Target, the type II toxin-antitoxin system HicB family antitoxin from *Photobacterium kishitanii* (possibly a single domain of it), numbered sequentially: MKYLYPVAIELGDEKTAYGVCFPDLDGCFTAGDTYDEALINAPDAIDMYLEDLADNGKTPPIPTKIEAHINDPEYVVFLWSIIEIDVSPYMGGQ

Starting nanobody, also numbered sequentially along the chain: QVQLQESGGGLVQAGGSLRLSCAASGNISRIFVHGWYRQAPGKEREFVAAIFARGFTKYADSVKGRFTISRDNAKNTVYLQMNSLKPEDTAVYYCASASGKYWGQGTQVTVSS

Everything said here about structure and binding is what a structure prediction model expects; none of it was measured, and real binding may differ.

## Mutant 1: positions 53 and 56

The first mutant, with leucine in place of Ala53 and tyrosine in place of Phe56, was much less likely to bind than the starting design, by the model. Both positions are in CDR2. Ala53 had made a backbone hydrogen bond to target Glu10 and packed on Thr16, while Phe56 lay against Glu74, Tyr75 and Phe78. The model could not settle on a placement for the mutant, so the contacts cannot explain the drop or divide it between the substitutions. The starting design remained the current lead.

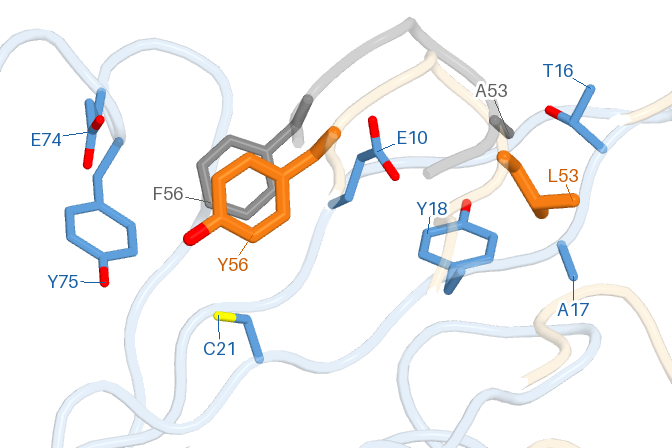
Close-up of leucine in place of Ala53 and tyrosine in place of Phe56 (old side chains gray, new ones orange), with target residues including Glu10, Thr16, Glu74 and Tyr75 in blue. In every panel, a dashed line is a polar contact in that particular model; some don't hold up in repeat predictions, and the text doesn't count them.

## Mutant 2: position 52

Leucine in place of Phe52, a single CDR2 substitution, gave a mutant more likely to bind, by the model, and it became the current lead. Phe52 had packed on target Glu10, Gly19, Val20, Cys21, Phe29 and Phe78; Leu52 kept all of these except Val20. Nearby, Ala53 moved its packing from Thr16 to Ala17, and Ser99 gained a hydrogen bond to Thr30. A plausible reading is that a smaller nonpolar side chain is enough for this largely nonpolar patch.

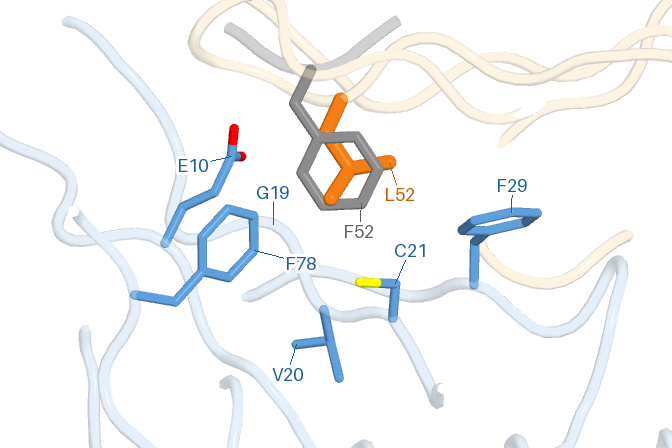
Close-up of leucine in place of Phe52, with target residues Glu10, Gly19, Val20, Cys21, Phe29 and Phe78.

## Mutant 3: positions 52, 54 and 100

Phenylalanine in place of Leu52, glycine in place of Arg54 and leucine in place of Gly100 together made a mutant less likely to bind than the current lead, by the model. Phe52 regained Val20. Arg54 had formed a salt bridge with target Asp13 and bonded through its side chain to the backbone of Leu11; Gly54 kept only its own backbone hydrogen bond to Glu10. In CDR3, Leu100 just grazed Gly27. The return to Phe52 may have contributed, since leucine alone had been preferred there, but the three effects cannot be separated. The lead did not change.

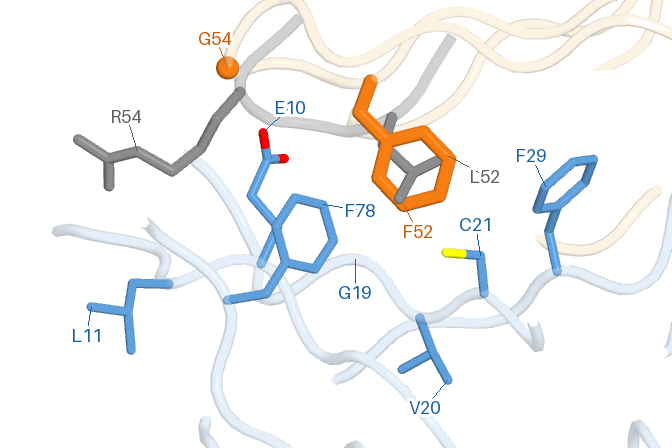
Close-up of phenylalanine in place of Leu52 and glycine in place of Arg54, with target residues including Glu10, Leu11, Val20 and Phe78.

## Mutant 4: positions 53 and 100

With proline in place of Ala53 and leucine in place of Gly100, the mutant was more likely to bind, by the model, and both substitutions were carried forward. Pro53 gave up the backbone hydrogen bond to target Glu10 but packed on Thr16, Ala17 and Gly19, where Ala53 had reached only Ala17. Leu100 had slight contact with Gly27 and Phe29, and Arg54 lost its bond to the backbone of Leu11. The broader nonpolar surface of proline may suit Ala17 and Gly19, though the share owed to Leu100 is unknown.

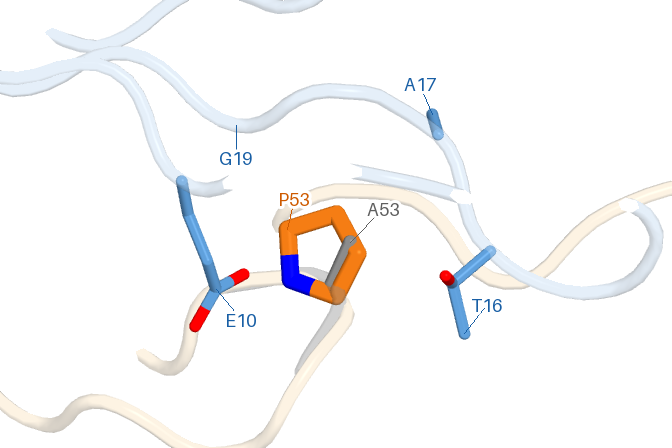
Close-up of proline in place of Ala53, with target residues Glu10, Thr16, Ala17 and Gly19.

## Mutant 5: positions 54 and 56

Alanine in place of Arg54 and serine in place of Phe56 produced another mutant more likely to bind, by the model, and it became the current lead. Ala54 lost the salt bridge with target Asp13 but kept its backbone hydrogen bond to Glu10 and its packing there. Phe56 had packed on Cys21, Glu74, Tyr75 and Phe78; Ser56 kept only Phe78 but hydrogen-bonded to Glu10 through both backbone and side chain. The binder's Lys58 also gained a salt bridge with Glu74. Small, polar serine probably suits the acidic Glu10, although Ala54 may have helped too.

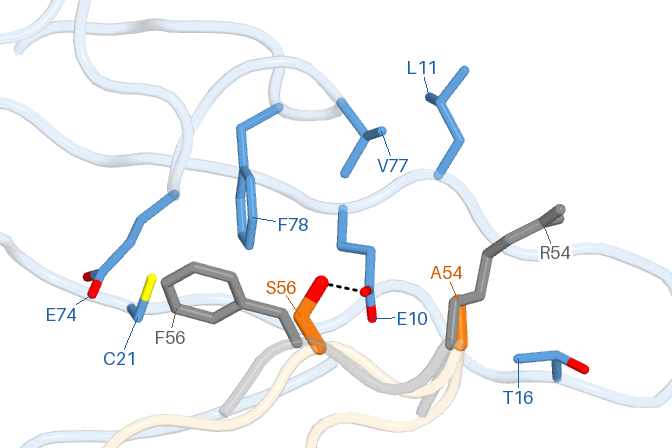
Close-up of alanine in place of Arg54 and serine in place of Phe56, with target residues including Glu10, Thr16, Glu74 and Phe78.

## Mutant 6: positions 30 and 55

Tyrosine in place of Arg30, in CDR1, and valine in place of Gly55, in CDR2, left the mutant less likely to bind than the lead, by the model. Arg30 had made a salt bridge with target Asp33 and side-chain hydrogen bonds to the backbones of Asp13 and Thr16; Tyr30 made no steady contact. Val55 gained a backbone hydrogen bond to Glu10, but neighboring Ile31 lost its backbone pairing with Lys15 and Ala17. Uncharged tyrosine cannot replace arginine's pairing with Asp33, which may be part of the cost. The lead stood.

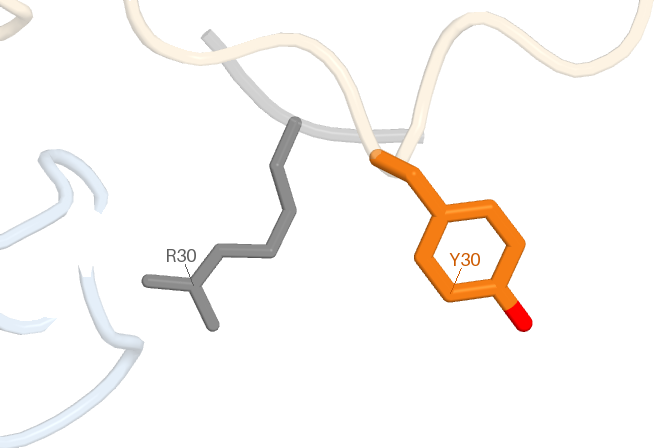
Close-up of tyrosine in place of Arg30, with the old binder laid onto the new pose; no target residue is close enough to be drawn.

## Mutant 7: positions 30, 54 and 55

Serine in place of Arg30, aspartate in place of Ala54 and lysine in place of Gly55 made a mutant much less likely to bind, by the model, so the lead was kept. The lead's Arg30 reached target Asp13, Thr16 and Asp33, Ala54 sat on Glu10, and Gly55 lightly touched Glu10. No reliable placement emerged for the mutant, which leaves its contacts unknown. One possible problem is Asp54, which would put a negative charge near that of Glu10.

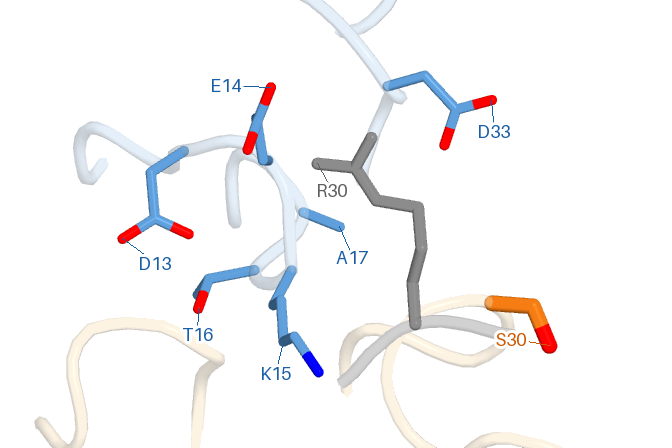
Close-up of serine in place of Arg30, with the mutant laid onto the earlier design's pose and target residues including Asp13, Lys15, Thr16 and Asp33.

## Mutant 8: positions 30, 31 and 50

Glycine in place of Arg30, alanine in place of Ile31 and methionine in place of Ala50 also gave a mutant much less likely to bind, by the model. Gly30 and Ala31 made no steady contact, so the salt bridge with target Asp33 and the backbone pairing with Lys15 and Ala17 were both gone. Met50 packed on Gly27 as well as Phe29, which Ala50 had already touched. Phe32 lost Ala17 and Ala31. Removing arginine's charge beside Asp33 probably hurt, but the shares cannot be assigned. The lead was unchanged.

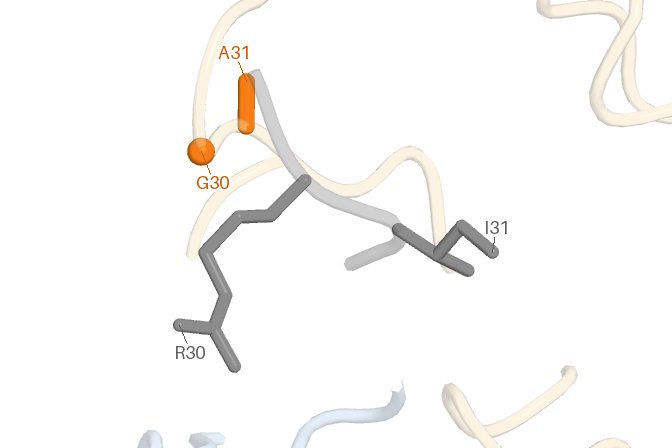
Close-up of glycine in place of Arg30 and alanine in place of Ile31, with the old binder laid onto the new pose; no target residue is close enough to be drawn.

## Mutant 9: positions 56 and 100

Leucine in place of Ser56 and isoleucine in place of Leu100 made the mutant less likely to bind than the current lead, by the model. Leu56 packed on target Glu74 and Phe78 but lost both of serine's hydrogen bonds to Glu10. Ile100 exchanged a faint contact with Gly27 for an equally faint one with Met48. Leu52 also lost its packing on Glu10 and Gly19. Leucine's side chain cannot hydrogen-bond, a likely handicap beside Glu10. Neither substitution was kept.

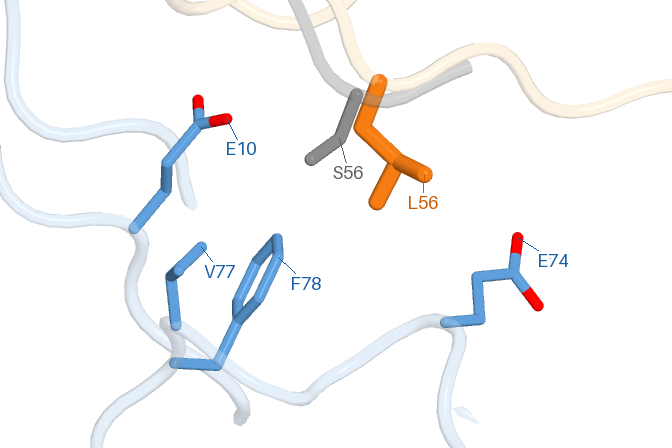
Close-up of leucine in place of Ser56, with target residues Glu10, Glu74, Val77 and Phe78.

## Mutant 10: positions 32 and 52

Serine in place of Phe32 and glutamine in place of Leu52 yielded a mutant much less likely to bind, by the model. In CDR1, Ser32 only skimmed target Ala17 and Ala31, on which Phe32 had packed. Gln52 kept Gly19 and Cys21 but lost Glu10, Phe29 and Phe78, and Ala54 lost its backbone hydrogen bond to Glu10. Polar glutamine is probably a poor match for the two phenylalanines, though Ser32 may share the blame. The lead stayed in place.

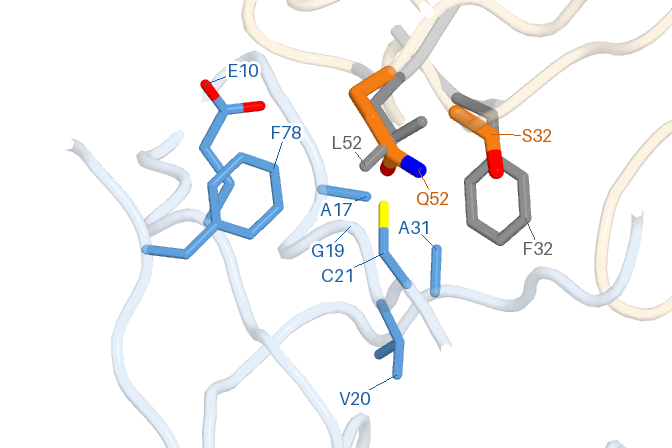
Close-up of serine in place of Phe32 and glutamine in place of Leu52, with target residues including Ala17, Gly19, Ala31 and Phe78.

## Mutant 11: positions 52 and 56

Phenylalanine in place of both Leu52 and Ser56 resulted in a mutant less likely to bind than the lead, by the model. Phe52 added target Val20 to leucine's contacts, and Phe56 packed on Glu74, Tyr75 and Phe78. In exchange, both hydrogen bonds from Ser56 to Glu10 disappeared, as did the salt bridge between the binder's Lys64 and Glu74. Extra aromatic packing apparently did not make up for the lost polar contacts. The lead was retained.

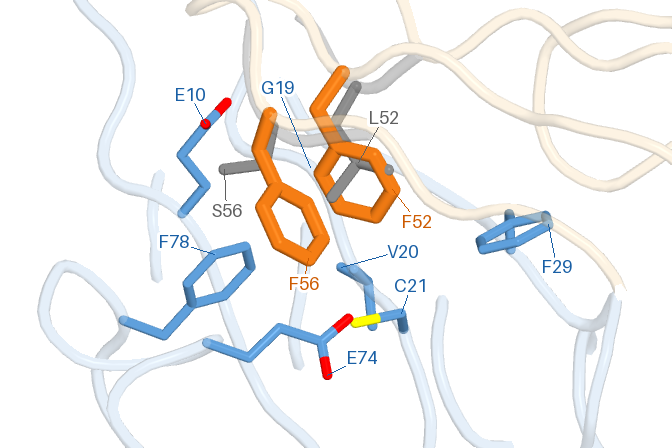
Close-up of phenylalanine in place of Leu52 and of Ser56, with target residues including Glu10, Val20, Phe29, Glu74 and Phe78.

## Mutant 12: position 99

Leucine in place of Ser99, a single CDR3 substitution, was less likely to bind, by the model, and was not carried forward. Ser99 had both hydrogen-bonded to and packed on target Thr30; Leu99 only packed there. Phe32 also lost its packing on Ala17 and Ala31. Leucine's bulk and lack of polarity are the likely reasons.

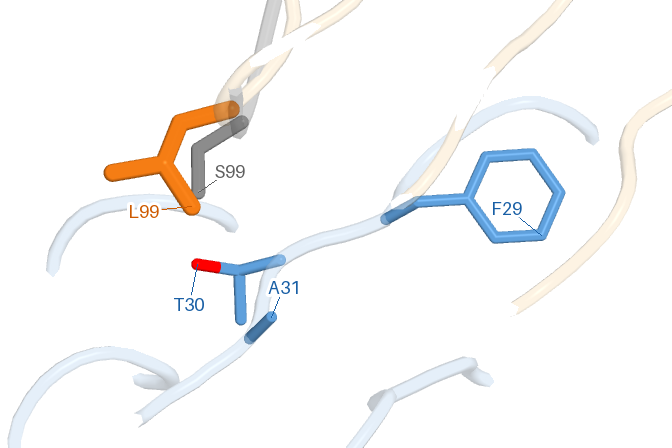
Close-up of leucine in place of Ser99, with target residues Phe29, Thr30 and Ala31.

## Mutant 13: positions 30, 33 and 54

Glutamate in place of Arg30, serine in place of Val33 and leucine in place of Ala54 gave a mutant much less likely to bind than the lead, by the model. Glu30 made no steady contact, and Ser33 lost valine's packing on target Phe29. Leu54 kept the backbone hydrogen bond to Glu10 and spread over Leu11, Gly12 and Thr16 as well, yet the mutant still fell behind. Reversing the charge near Asp13 and Asp33 is a likely cause, though not an isolated one. The lead held.

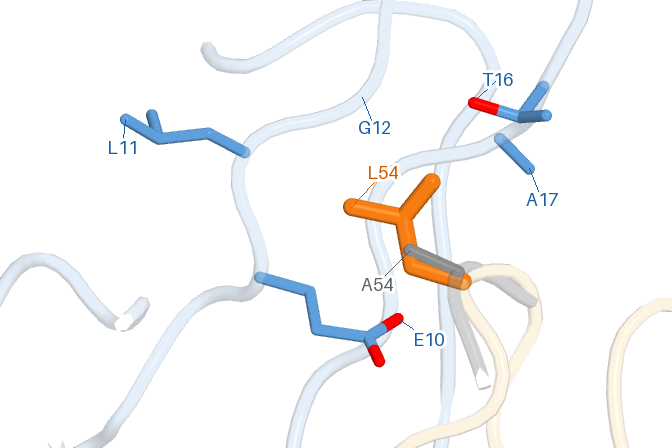
Close-up of leucine in place of Ala54, with target residues Glu10, Leu11, Gly12, Thr16 and Ala17.

## Mutant 14: position 99

Asparagine in place of Ser99, tested alone, was about as likely to bind as the current lead, by the model, so the lead stayed as it was. Asn99 still packed on target Thr30 but lost serine's hydrogen bond to it, and the binder's Lys64 lost its salt bridge with Glu74. Why these losses made no difference is not clear from the contacts.

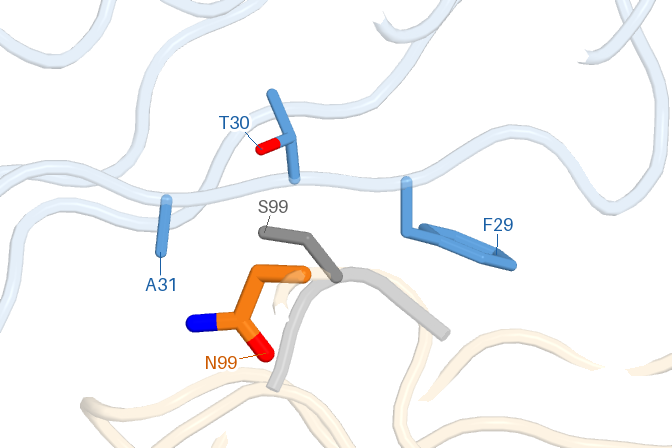
Close-up of asparagine in place of Ser99, with target residues Phe29, Thr30 and Ala31.

## Mutant 15: positions 32, 98 and 99

Lysine in place of Phe32, glutamate in place of Ala98 and asparagine in place of Ser99 made a mutant more likely to bind, by the model, and all three entered the current lead. Lys32 kept the packing on target Ala17 and Ala31 and added a salt bridge with Asp33. Glu98 packed on Phe29 and Thr30, where Ala98 had made no steady contact. Asn99 paired backbone to backbone with Phe29 and packed on Met48. Arg30 lost its hydrogen bonds to the backbones of Asp13 and Thr16. Lysine's positive charge beside Asp33 is a plausible source of the gain; asparagine alone had been neutral.

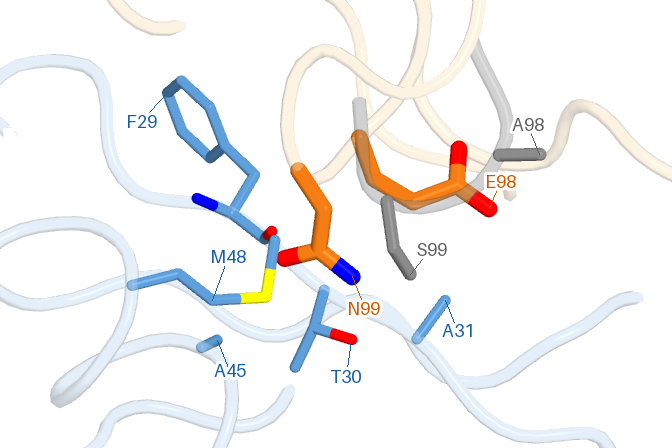
Close-up of glutamate in place of Ala98 and asparagine in place of Ser99, with target residues Phe29, Thr30, Ala31, Ala45 and Met48.

## Mutant 16: positions 56 and 99

Phenylalanine in place of Ser56 and serine in place of Asn99 made the mutant less likely to bind than the lead, by the model. Phe56 kept the backbone hydrogen bond to target Glu10 but lost the side-chain one, while packing on Glu10, Glu74, Tyr75 and Phe78. Ser99 kept the backbone pairing with Phe29 and added a side-chain hydrogen bond to that residue's backbone. The binder's Lys58 lost its hydrogen bond to the backbone of Glu74. The loss of serine's polar contact at 56 is the likelier cost.

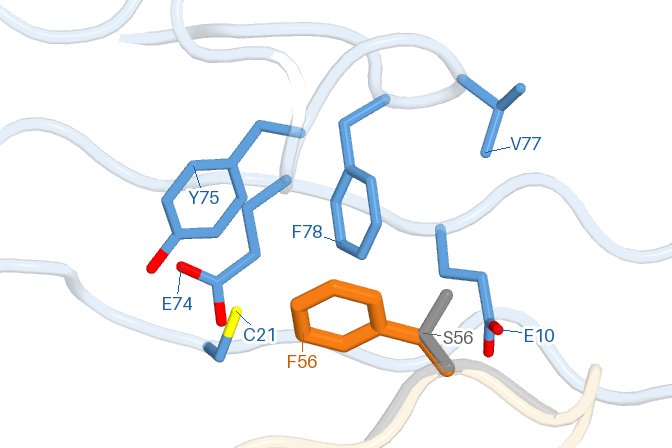
Close-up of phenylalanine in place of Ser56, with target residues including Glu10, Glu74, Tyr75 and Phe78.

## The overall best

The best design was the mutant carrying Lys32, Glu98 and Asn99 on top of the earlier gains. By the model, it is much more likely to bind than the starting nanobody. Final sequence: QVQLQESGGGLVQAGGSLRLSCAASGNISRIKVHGWYRQAPGKEREFVAAILPAGSTKYADSVKGRFTISRDNAKNTVYLQMNSLKPEDTAVYYCASENLKYWGQGTQVTVSS

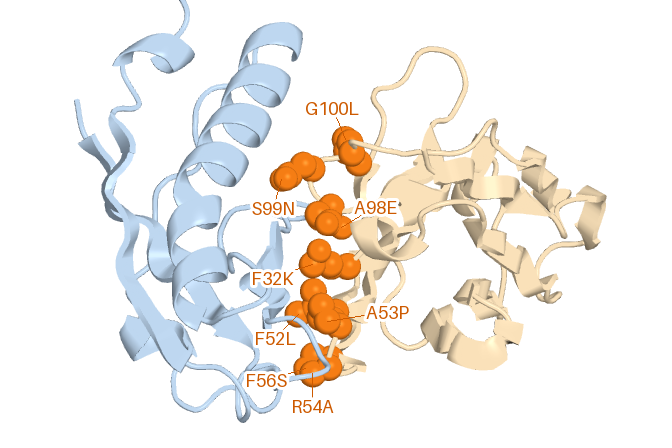
The whole final complex, with the target in pale blue, the binder in pale orange and the side chains that differ from the start shown as orange spheres.

## What this target wants from a binder

The predictions favor a CDR2 that is compact and nonpolar at its center. At position 52, leucine beat phenylalanine in a direct comparison, packing against target Phe29 and Phe78, while glutamine appeared only in a much weaker mutant. Proline at 53 came with a gain, though alongside Leu100. At 56, serine is favored for its hydrogen bonds to Glu10: mutants that put leucine or phenylalanine back there all fell behind, always with a second change. Alanine at 54 is a reasonable choice beside Glu10; aspartate there looks risky, though it was never tested alone.

The acidic residues on the target favor positive charge nearby. Lys58 and Lys64 can reach Glu74, and Lys32 can pair with Asp33. Every replacement of Arg30 came with a loss, always in company, so keeping it is prudent even though its contacts faded in the final design. In CDR3, position 99 favors a small polar residue: serine and asparagine were equivalent when compared directly, and leucine was worse. Glu98 belongs to the best design, but its own contribution is unproven.

The main things to avoid, on these predictions, are bulky nonpolar groups at 56 and 99, a polar side chain at 52, and a loss of positive charge around Asp33. More contact was not a reliable guide, since several mutants packed more widely and still fared worse.